# Shaping a nanobody against tubulin-specific chaperone A

The target is tubulin-specific chaperone A from the fungal family Sclerotiniaceae, or possibly one domain of it. The site spans two helical stretches, where hydrophobic side chains lie among charged and polar ones.

Target sequence: MIVISRPSRHFLAKKVDELIRDFELLRPHKRVSSAEYRQAKKNLDGMMERLHAQINEDRETVERLRLRLPELEAAKIRAAENGDHESWNEIDREHQAISIRADRIAAEIHSMGRDIEKISILVIENDIM

Starting nanobody: QVQLVESGGGLVQAGGSLRLSCAASGFTSSFYIMWWYRQAPGKEREWVAAILWDLGFTWYADSVKGRFTISRDNAKNTVYLQMNSLKPEDTAVYYCNVKPFSGSVSGANYWGQGTQVTVSA

Structure prediction before any mutation:
């Protein structure tokens, strides 16, 4: 069985780190042209929009996954009533797998929210100062 | 047009509490960050707390963590700042600010008029 990973979230986190690093490298140089500074800030603003879009997509995925859990719970109850232990175990494994995947994606949403926080603070502190 | 109206400021003794409100109107985008800032006399303006409007994520400056709580009421389009364990160092004019992510209001910063908080010893 082939396991397909979602490299887009890993790739996105790496890109966030790159853009933050690029922006921070410009901060110590007070003589950097305003065009370079504006472009780096624009890139950070664009990344915040991309993170927000990814969060919204992932929220829909979590909702869809979690909507399956009550159906699986009902099926487990029916298997238990019939004494069908093999079906009960199979359904329970699927229930656990869906729950774990939903929880993992929810944790990734939280991580992207922290990235938005970090970028927002950087941009705001440089606009004020 | 976005309009922000702060309220809830006043005079309070150290150790007391206040709740500030920022009523927002004119939003045309679902993706905004709302900040609370403050500015004491003779000091630069500093951010205090923020909330990501549609997701409810919050974050705080170190100087207020554990004492201040930002929250929202979507039905009233209002953001709150609950300020507990107030210190004289918290004396400032408090502002709310909205900065949209999208380019539809790019470069626009929307500020309220501010509300005075004075904490006496």
């Amino acid at each position: 069985m082939i396991v397909i990973s979602r490299p887009s979230r890993h790739f996105l986190a790496k890109k966030v780190d790159e853009l933050i690093r690029d922006f921070e490298l410009l901060r110590p140089h007070k003589r950097v042209s305003s065009a370079e500074y504006r472009q780096a800030k624009k890139n950070l603003d664009g990344m915040m929009e991309r993170l927000h879009a990814q969060i919204n997509e992932d929220r829909e995925t979590v909702e869809r996954l979690r909507l399956r859990l009550p159906e699986l719970e009902a099926a487990k109850i029916r298997a238990a009533e019939n004494g069908d232990h093999e079906s009960w175990n199979e359904i329970d494994r699927e229930h656990q797998a869906i729950s774990i995947r939903a929880d993992r994606i929810a944790a990734e949403i939280h991580s992207m929210g922290r990235d938005i926080e970090k970028i927002s603070i950087l941009v705001i502190e440089n606009d004020i100062m | 047009q976005v309009q922000l109206v702060e309220s809830g400021g006043g005079l309070v003794q150290a150790g007391g509490s206040l709740r500030l409100s920022c009523a927002a109107s004119g939003f045309t985008s679902s993706f905004y960050i709302m900040w609370w800032y403050r500015q004491a006399p003779g000091k630069e303006r500093e951010w205090v707390a923020a909330i990501l409007w549609d997701l409810g994520f919050t974050w705080y400056a170190d100087s207020v963590k554990g004492r201040f709580t930002i929250s929202r009421d979507n039905a009233k389009n209002t953001v709150y700042l609950q300020m507990n364990s107030l210190k004289p160092e918290d004396t400032a004019v408090y502002y709310c600010n909205v900065k949209p992510f999208s380019g539809s209001v790019s470069g626009a910063n929307y500020w309220g008029q501010g509300t005075q908080v004075t904490v006496s010893a």

Residues are numbered sequentially along each chain, without an antibody numbering scheme. The nanobody's variable loops, CDR1 to CDR3, meet the target around Met48 to Arg59 and Ile109 to Asp127, while its framework rests against the second stretch.

All structures and outcomes here come from computational prediction, and none is measured in an experiment. Each mutant is built on the running best, initially the starting nanobody, and compared with it.

## The loops across the helices

What happens with I33M in CDR1 and L55P in CDR2? The result is a large predicted loss. Binder Ile33 originally just grazes target Ile116 and Ser120, while binder Leu55 rests against target Ile55 and Arg59. The mutant cannot be placed reliably on the target. Proline may distort CDR2, but the methionine could also be responsible, and neither is kept.

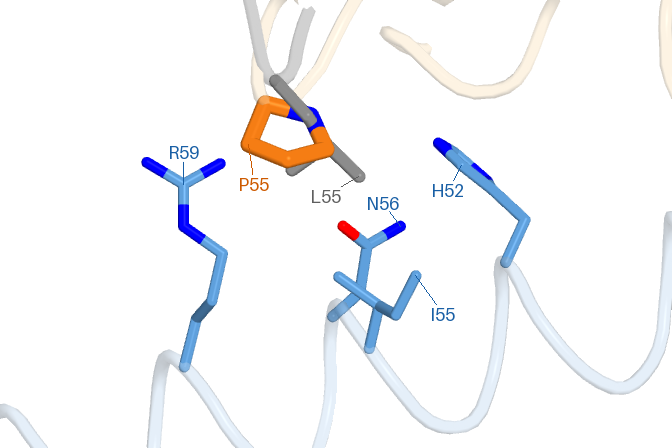
L55P near target His52, Ile55, Asn56 and Arg59, with the old side chain gray, the new one orange and target residues blue. The close-ups each come from a single predicted structure, whose polar contacts are dashed; the discussion ignores those that don't recur across predictions.

How does F101P in CDR3 fare? Predicted binding is about the same, so the running best stands. Phenylalanine lies against target Met48 and Glu49, whereas proline only brushes Glu49. The ring seems to contribute little in this design, despite its contacts.

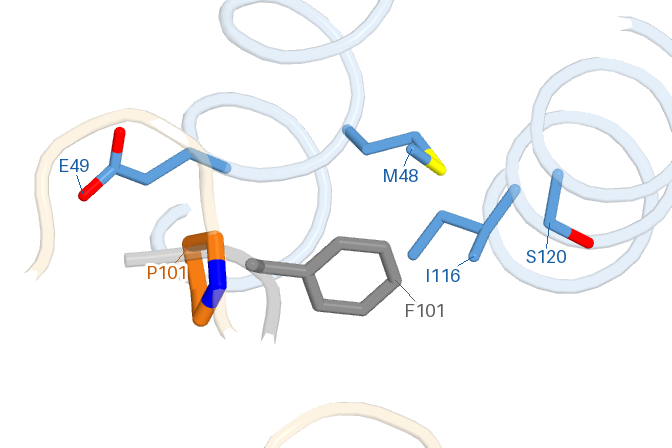
F101P with target Met48, Glu49, Ile116 and Ser120.

What about L52M in CDR2 together with K99Y in CDR3? This pair is predicted to improve binding and becomes the running best. Binder residue 52 touches target Ile116 before and after. At binder position 99, lysine's salt bridge to target Asp127 gives way to a tyrosine that hydrogen-bonds to Asp45, retains Ile124, and reaches Lys41, Met48 and Val123.

The nanobody also shifts, and its Leu55 backbone gains a hydrogen bond to target Arg59. A ring that bridges both helical stretches plausibly explains the gain, although the two mutations are not tested separately.

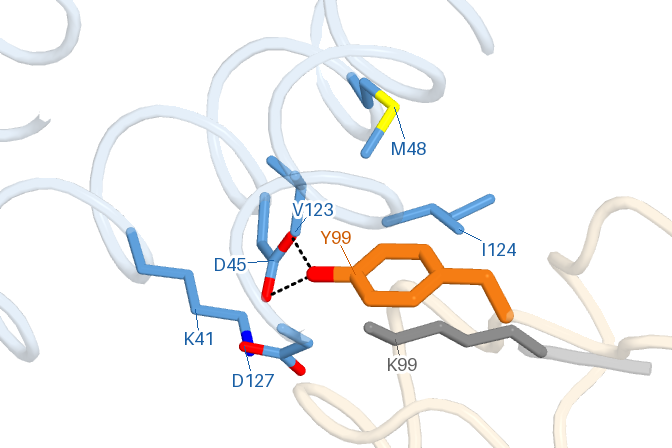
K99Y among target Lys41, Asp45, Met48, Val123, Ile124 and Asp127.

What follows from making I33R and W35F, both in CDR1? Predicted affinity decreases sharply, and the mutant, which has no dependable placement, is dropped. In the running best, Trp35 covers target Ser120, Ile121 and Ile124, while binder Ile33 makes only glancing contact. A smaller ring could weaken that cover, and arginine could bring a charge into greasy surroundings.

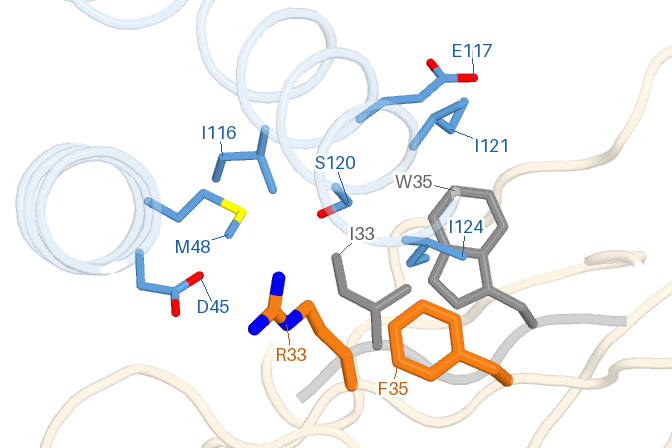
W35F and I33R with target residues including Ile116, Ser120, Ile121 and Ile124.

## CDR2 and CDR3 along the site

How does CDR2 respond to L55F and F57Y? The combination is computed to be unfavorable and is left behind. Binder Phe55 touches target His52, Ile55, Asn56 and Arg59, but lacks leucine's backbone hydrogen bond to Arg59. Binder Tyr57 adds target Ile109 to the existing contacts with Ile55 and Gly113. The broader packing may not make up for the missing bond.

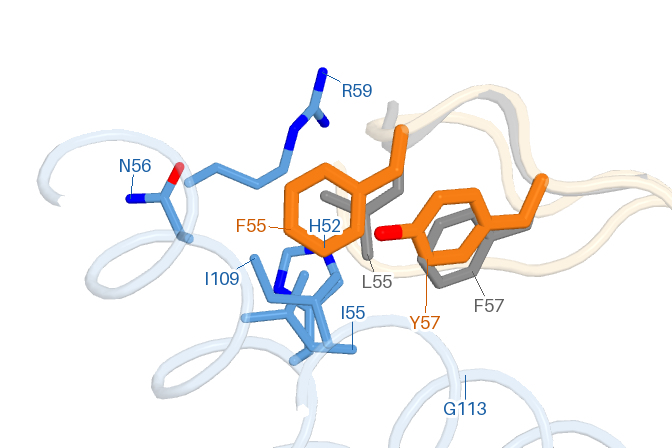
L55F and F57Y beside target His52, Ile55, Asn56, Arg59, Ile109 and Gly113.

Does G107V in CDR3 make a difference? It brings a predicted gain and joins the running best. Glycine and valine both hydrogen-bond to target Lys41 through the backbone, so the direct contact does not explain this. Elsewhere, binder Met52, Phe57 and Tyr99 pick up target His52, Arg59 and Ser120, respectively, while binder Ser102 and Asn109 lose contacts. Valine allows fewer backbone conformations and may steady the loop.

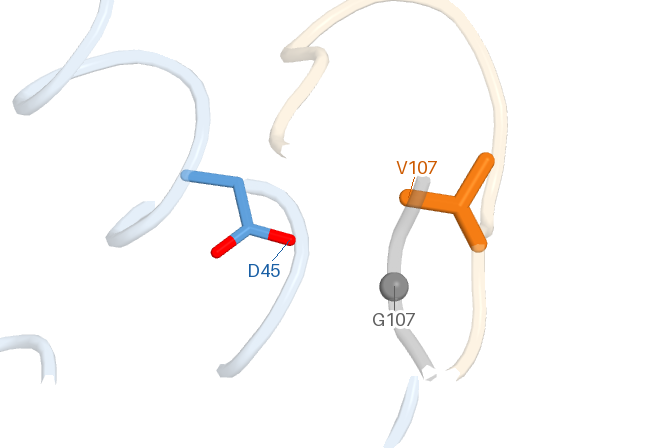
G107V shown with target Asp45.

What does D54S do in CDR2? Predicted affinity hardly moves, and aspartate stays. Both side chains touch and hydrogen-bond to target His52, which suggests that a short polar group suffices here without a negative charge.

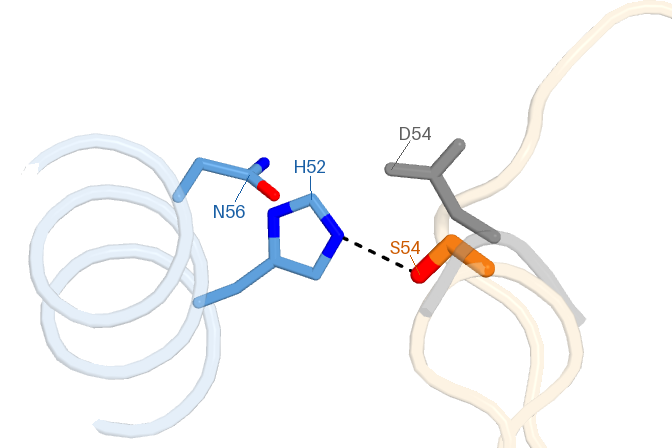
D54S beside target His52 and Asn56.

Where do Y99S and G103S, both in CDR3, lead? Predicted binding is weaker, so neither is retained. Binder Tyr99 loses its hydrogen bond to target Asp45 and its packing across the helices, and the bond from the Gly103 backbone to target Glu49 disappears. The nanobody sits differently, with Ser99 against target Arg6 and Ser103 bonded to target Asp58 and Thr61. One or both original residues probably help hold the earlier orientation.

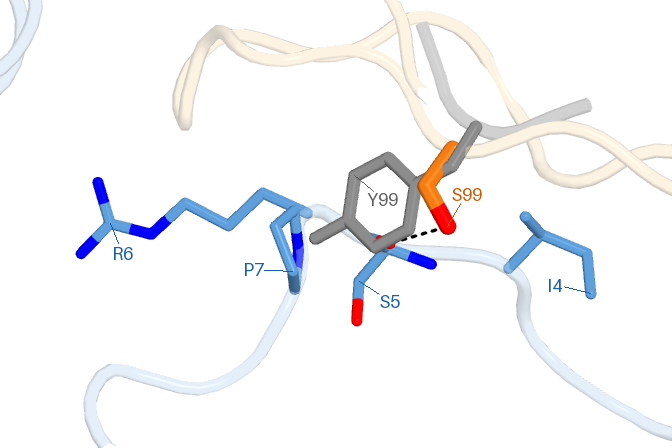
Y99S near target Ile4, Ser5, Arg6 and Pro7, with the old binder laid onto the new pose.

What if L55F in CDR2 is paired with S102T in CDR3? This mutant is predicted to impair binding and is set aside. Binder residue 102 only skims the target in either form. Phe55 again spreads over target Asn56 and Arg59 while losing the backbone hydrogen bond. The repeated pattern casts suspicion on phenylalanine, though it is never tried alone.

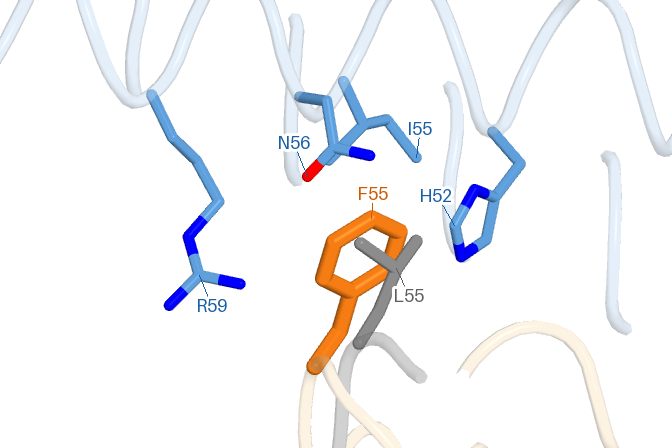
L55F with target His52, Ile55, Asn56 and Arg59.

How do D54E in CDR2 and Y99A in CDR3 turn out? They give a large predicted loss, with no trustworthy bound arrangement, and are discarded. Alanine cannot reproduce tyrosine's hydrogen bond to target Asp45 or its reach from Met48 to Ile124. Glutamate's extra length might also disturb the bond to target His52, so the blame cannot be divided.

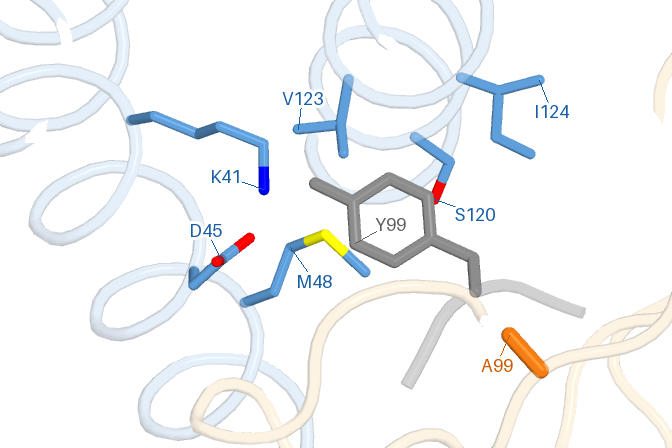
Y99A among target Lys41, Asp45, Met48, Ser120, Val123 and Ile124.

## The loops around target His52

What comes of F31N in CDR1 with M52N in CDR2? The pair is computed to be roughly neutral, leaving the running best in place. Binder Phe31 leans on target His52, and binder Met52 on His52 and Ile116, but the asparagines make only faint contact. New hydrogen bonds, from binder Trp47 to target Glu125 and binder Asp54 to target Asn56, may compensate.

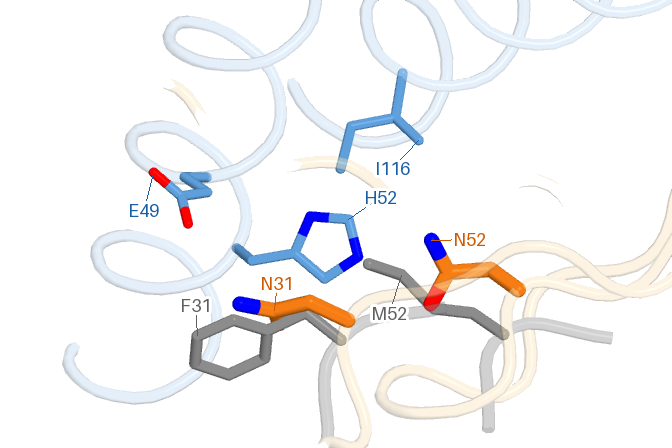
M52N and F31N near target Glu49, His52 and Ile116.

And what of L55N alone in CDR2? Predicted binding is far weaker, so leucine remains. It nestles against target His52 and Ile55 with its backbone bonded to Arg59, whereas the mutant has no reliable position. Asparagine is similar in size but polar, suggesting that this spot needs hydrophobic character.

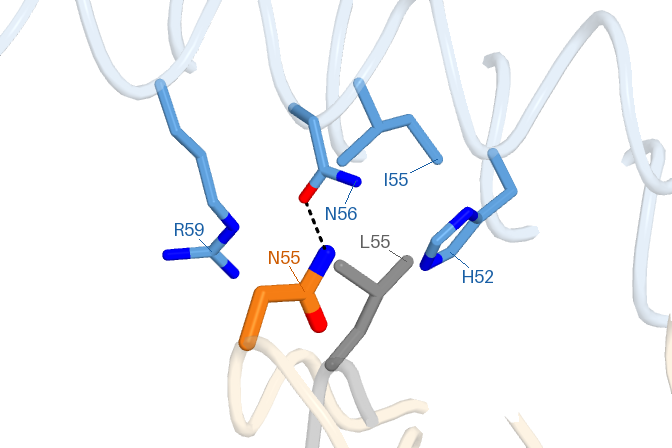
L55N beside target His52, Ile55, Asn56 and Arg59.

## Contacts with both helical stretches

What is the effect of I33L in CDR1? Predicted affinity decreases, and isoleucine is retained. Leucine presses on target Ser120 and Ile124, where isoleucine scarcely reaches the surface. However, the nanobody shifts: its Trp35 loses target Ser120 and Ile121, and its Tyr37 loses Ile124. The new contacts appear to come at the expense of neighboring aromatic packing.

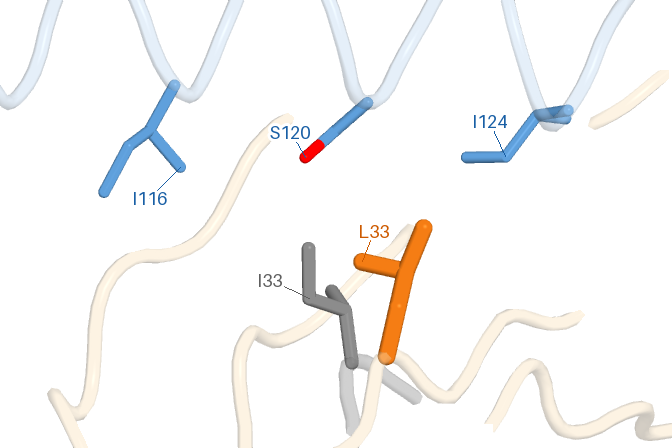
I33L with target Ile116, Ser120 and Ile124.

How does CDR3 take G103P and S106T? They are computed to be strongly unfavorable and are not adopted. Binder Pro103 lies against target Gly46 and Glu49 but loses glycine's backbone hydrogen bond to Glu49. Binder residue 106 has no consistent target contact either way. Proline, which is rigid and lacks a backbone NH, is the likelier cause, though threonine could affect loop shape.

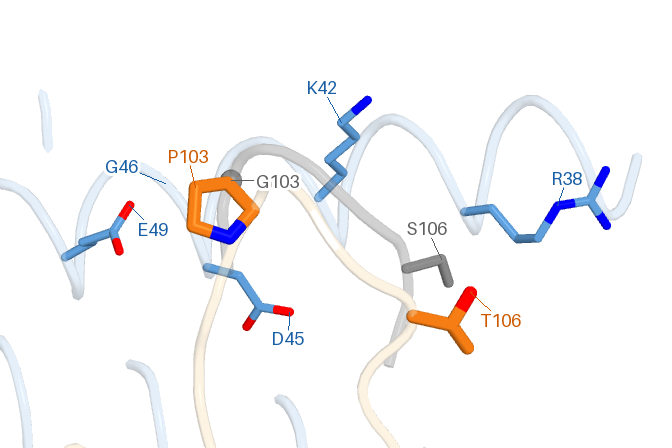
G103P and S106T with target Arg38, Lys42, Asp45, Gly46 and Glu49.

What happens when F31N in CDR1 accompanies F57M in CDR2? Predicted binding is stronger, and both mutations are carried forward. Binder Asn31 gives up phenylalanine's packing on target His52 for a light touch. Binder Met57 keeps target Ile55 and Gly113 but lets go of Arg59 and Ile109, while binder Leu55 gains target Asn56. These contacts do not readily explain the gain. Flexible methionine may let CDR2 settle better, but neither mutation is tested alone.

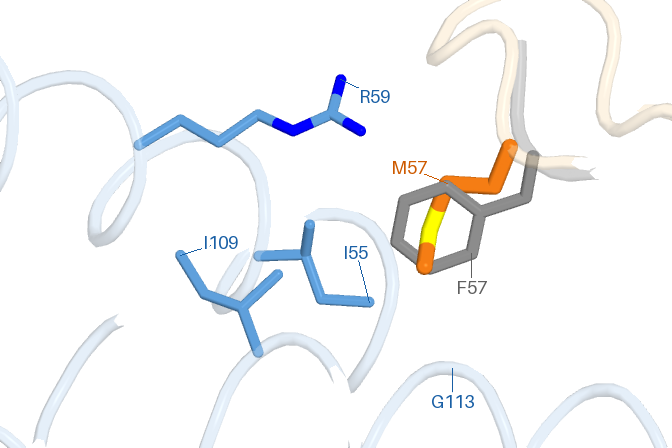
F57M near target Ile55, Arg59, Ile109 and Gly113.

## The whole interface

The best design overall carries F31N, L52M, F57M, K99Y and G107V. It shows a large predicted gain over the start, with moderate confidence in the modelled interface.

Final nanobody: QVQLVESGGGLVQAGGSLRLSCAASGFTSSNYIMWWYRQAPGKEREWVAAIMWDLGMTWYADSVKGRFTISRDNAKNTVYLQMNSLKPEDTAVYYCNVYPFSGSVSVANYWGQGTQVTVSA

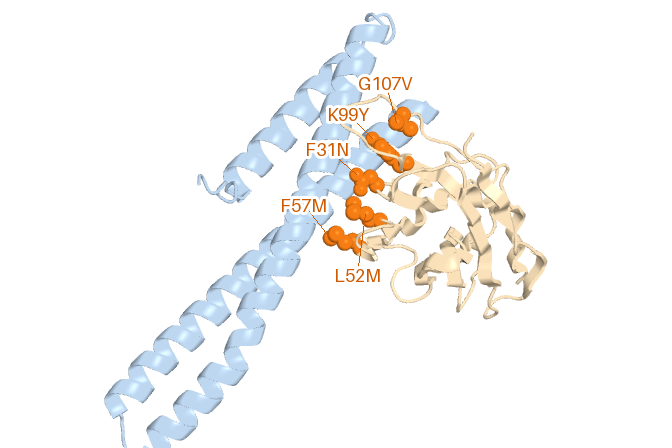
The final complex, with the target pale blue, the binder pale orange and side chains that differ from the start as orange spheres.

The predictions favor aromatic cover for target Ile121, Ile124 and Ile128, supplied by binder Trp35, Tyr37, Trp47 and Trp111, although only Trp35 is varied, and never alone. They favor designs with tyrosine at binder position 99, bridging the helices and bonding to target Asp45, along with glycine at 103 and valine at 107.

In CDR2, the favored pattern is leucine at 55, with its backbone bonded to target Arg59, a short hydrogen-bonding side chain at 54, and methionine at 57 in combination with CDR1 Asn31. Binder positions 52 and 101 appear more tolerant.

The predictions argue against replacing binder Ile33 or putting a polar residue at 55. On the less direct evidence of paired mutations, they also discourage shrinking Tyr99, placing phenylalanine at 55, or introducing proline at 55 or 103, where the backbone itself bonds to the target.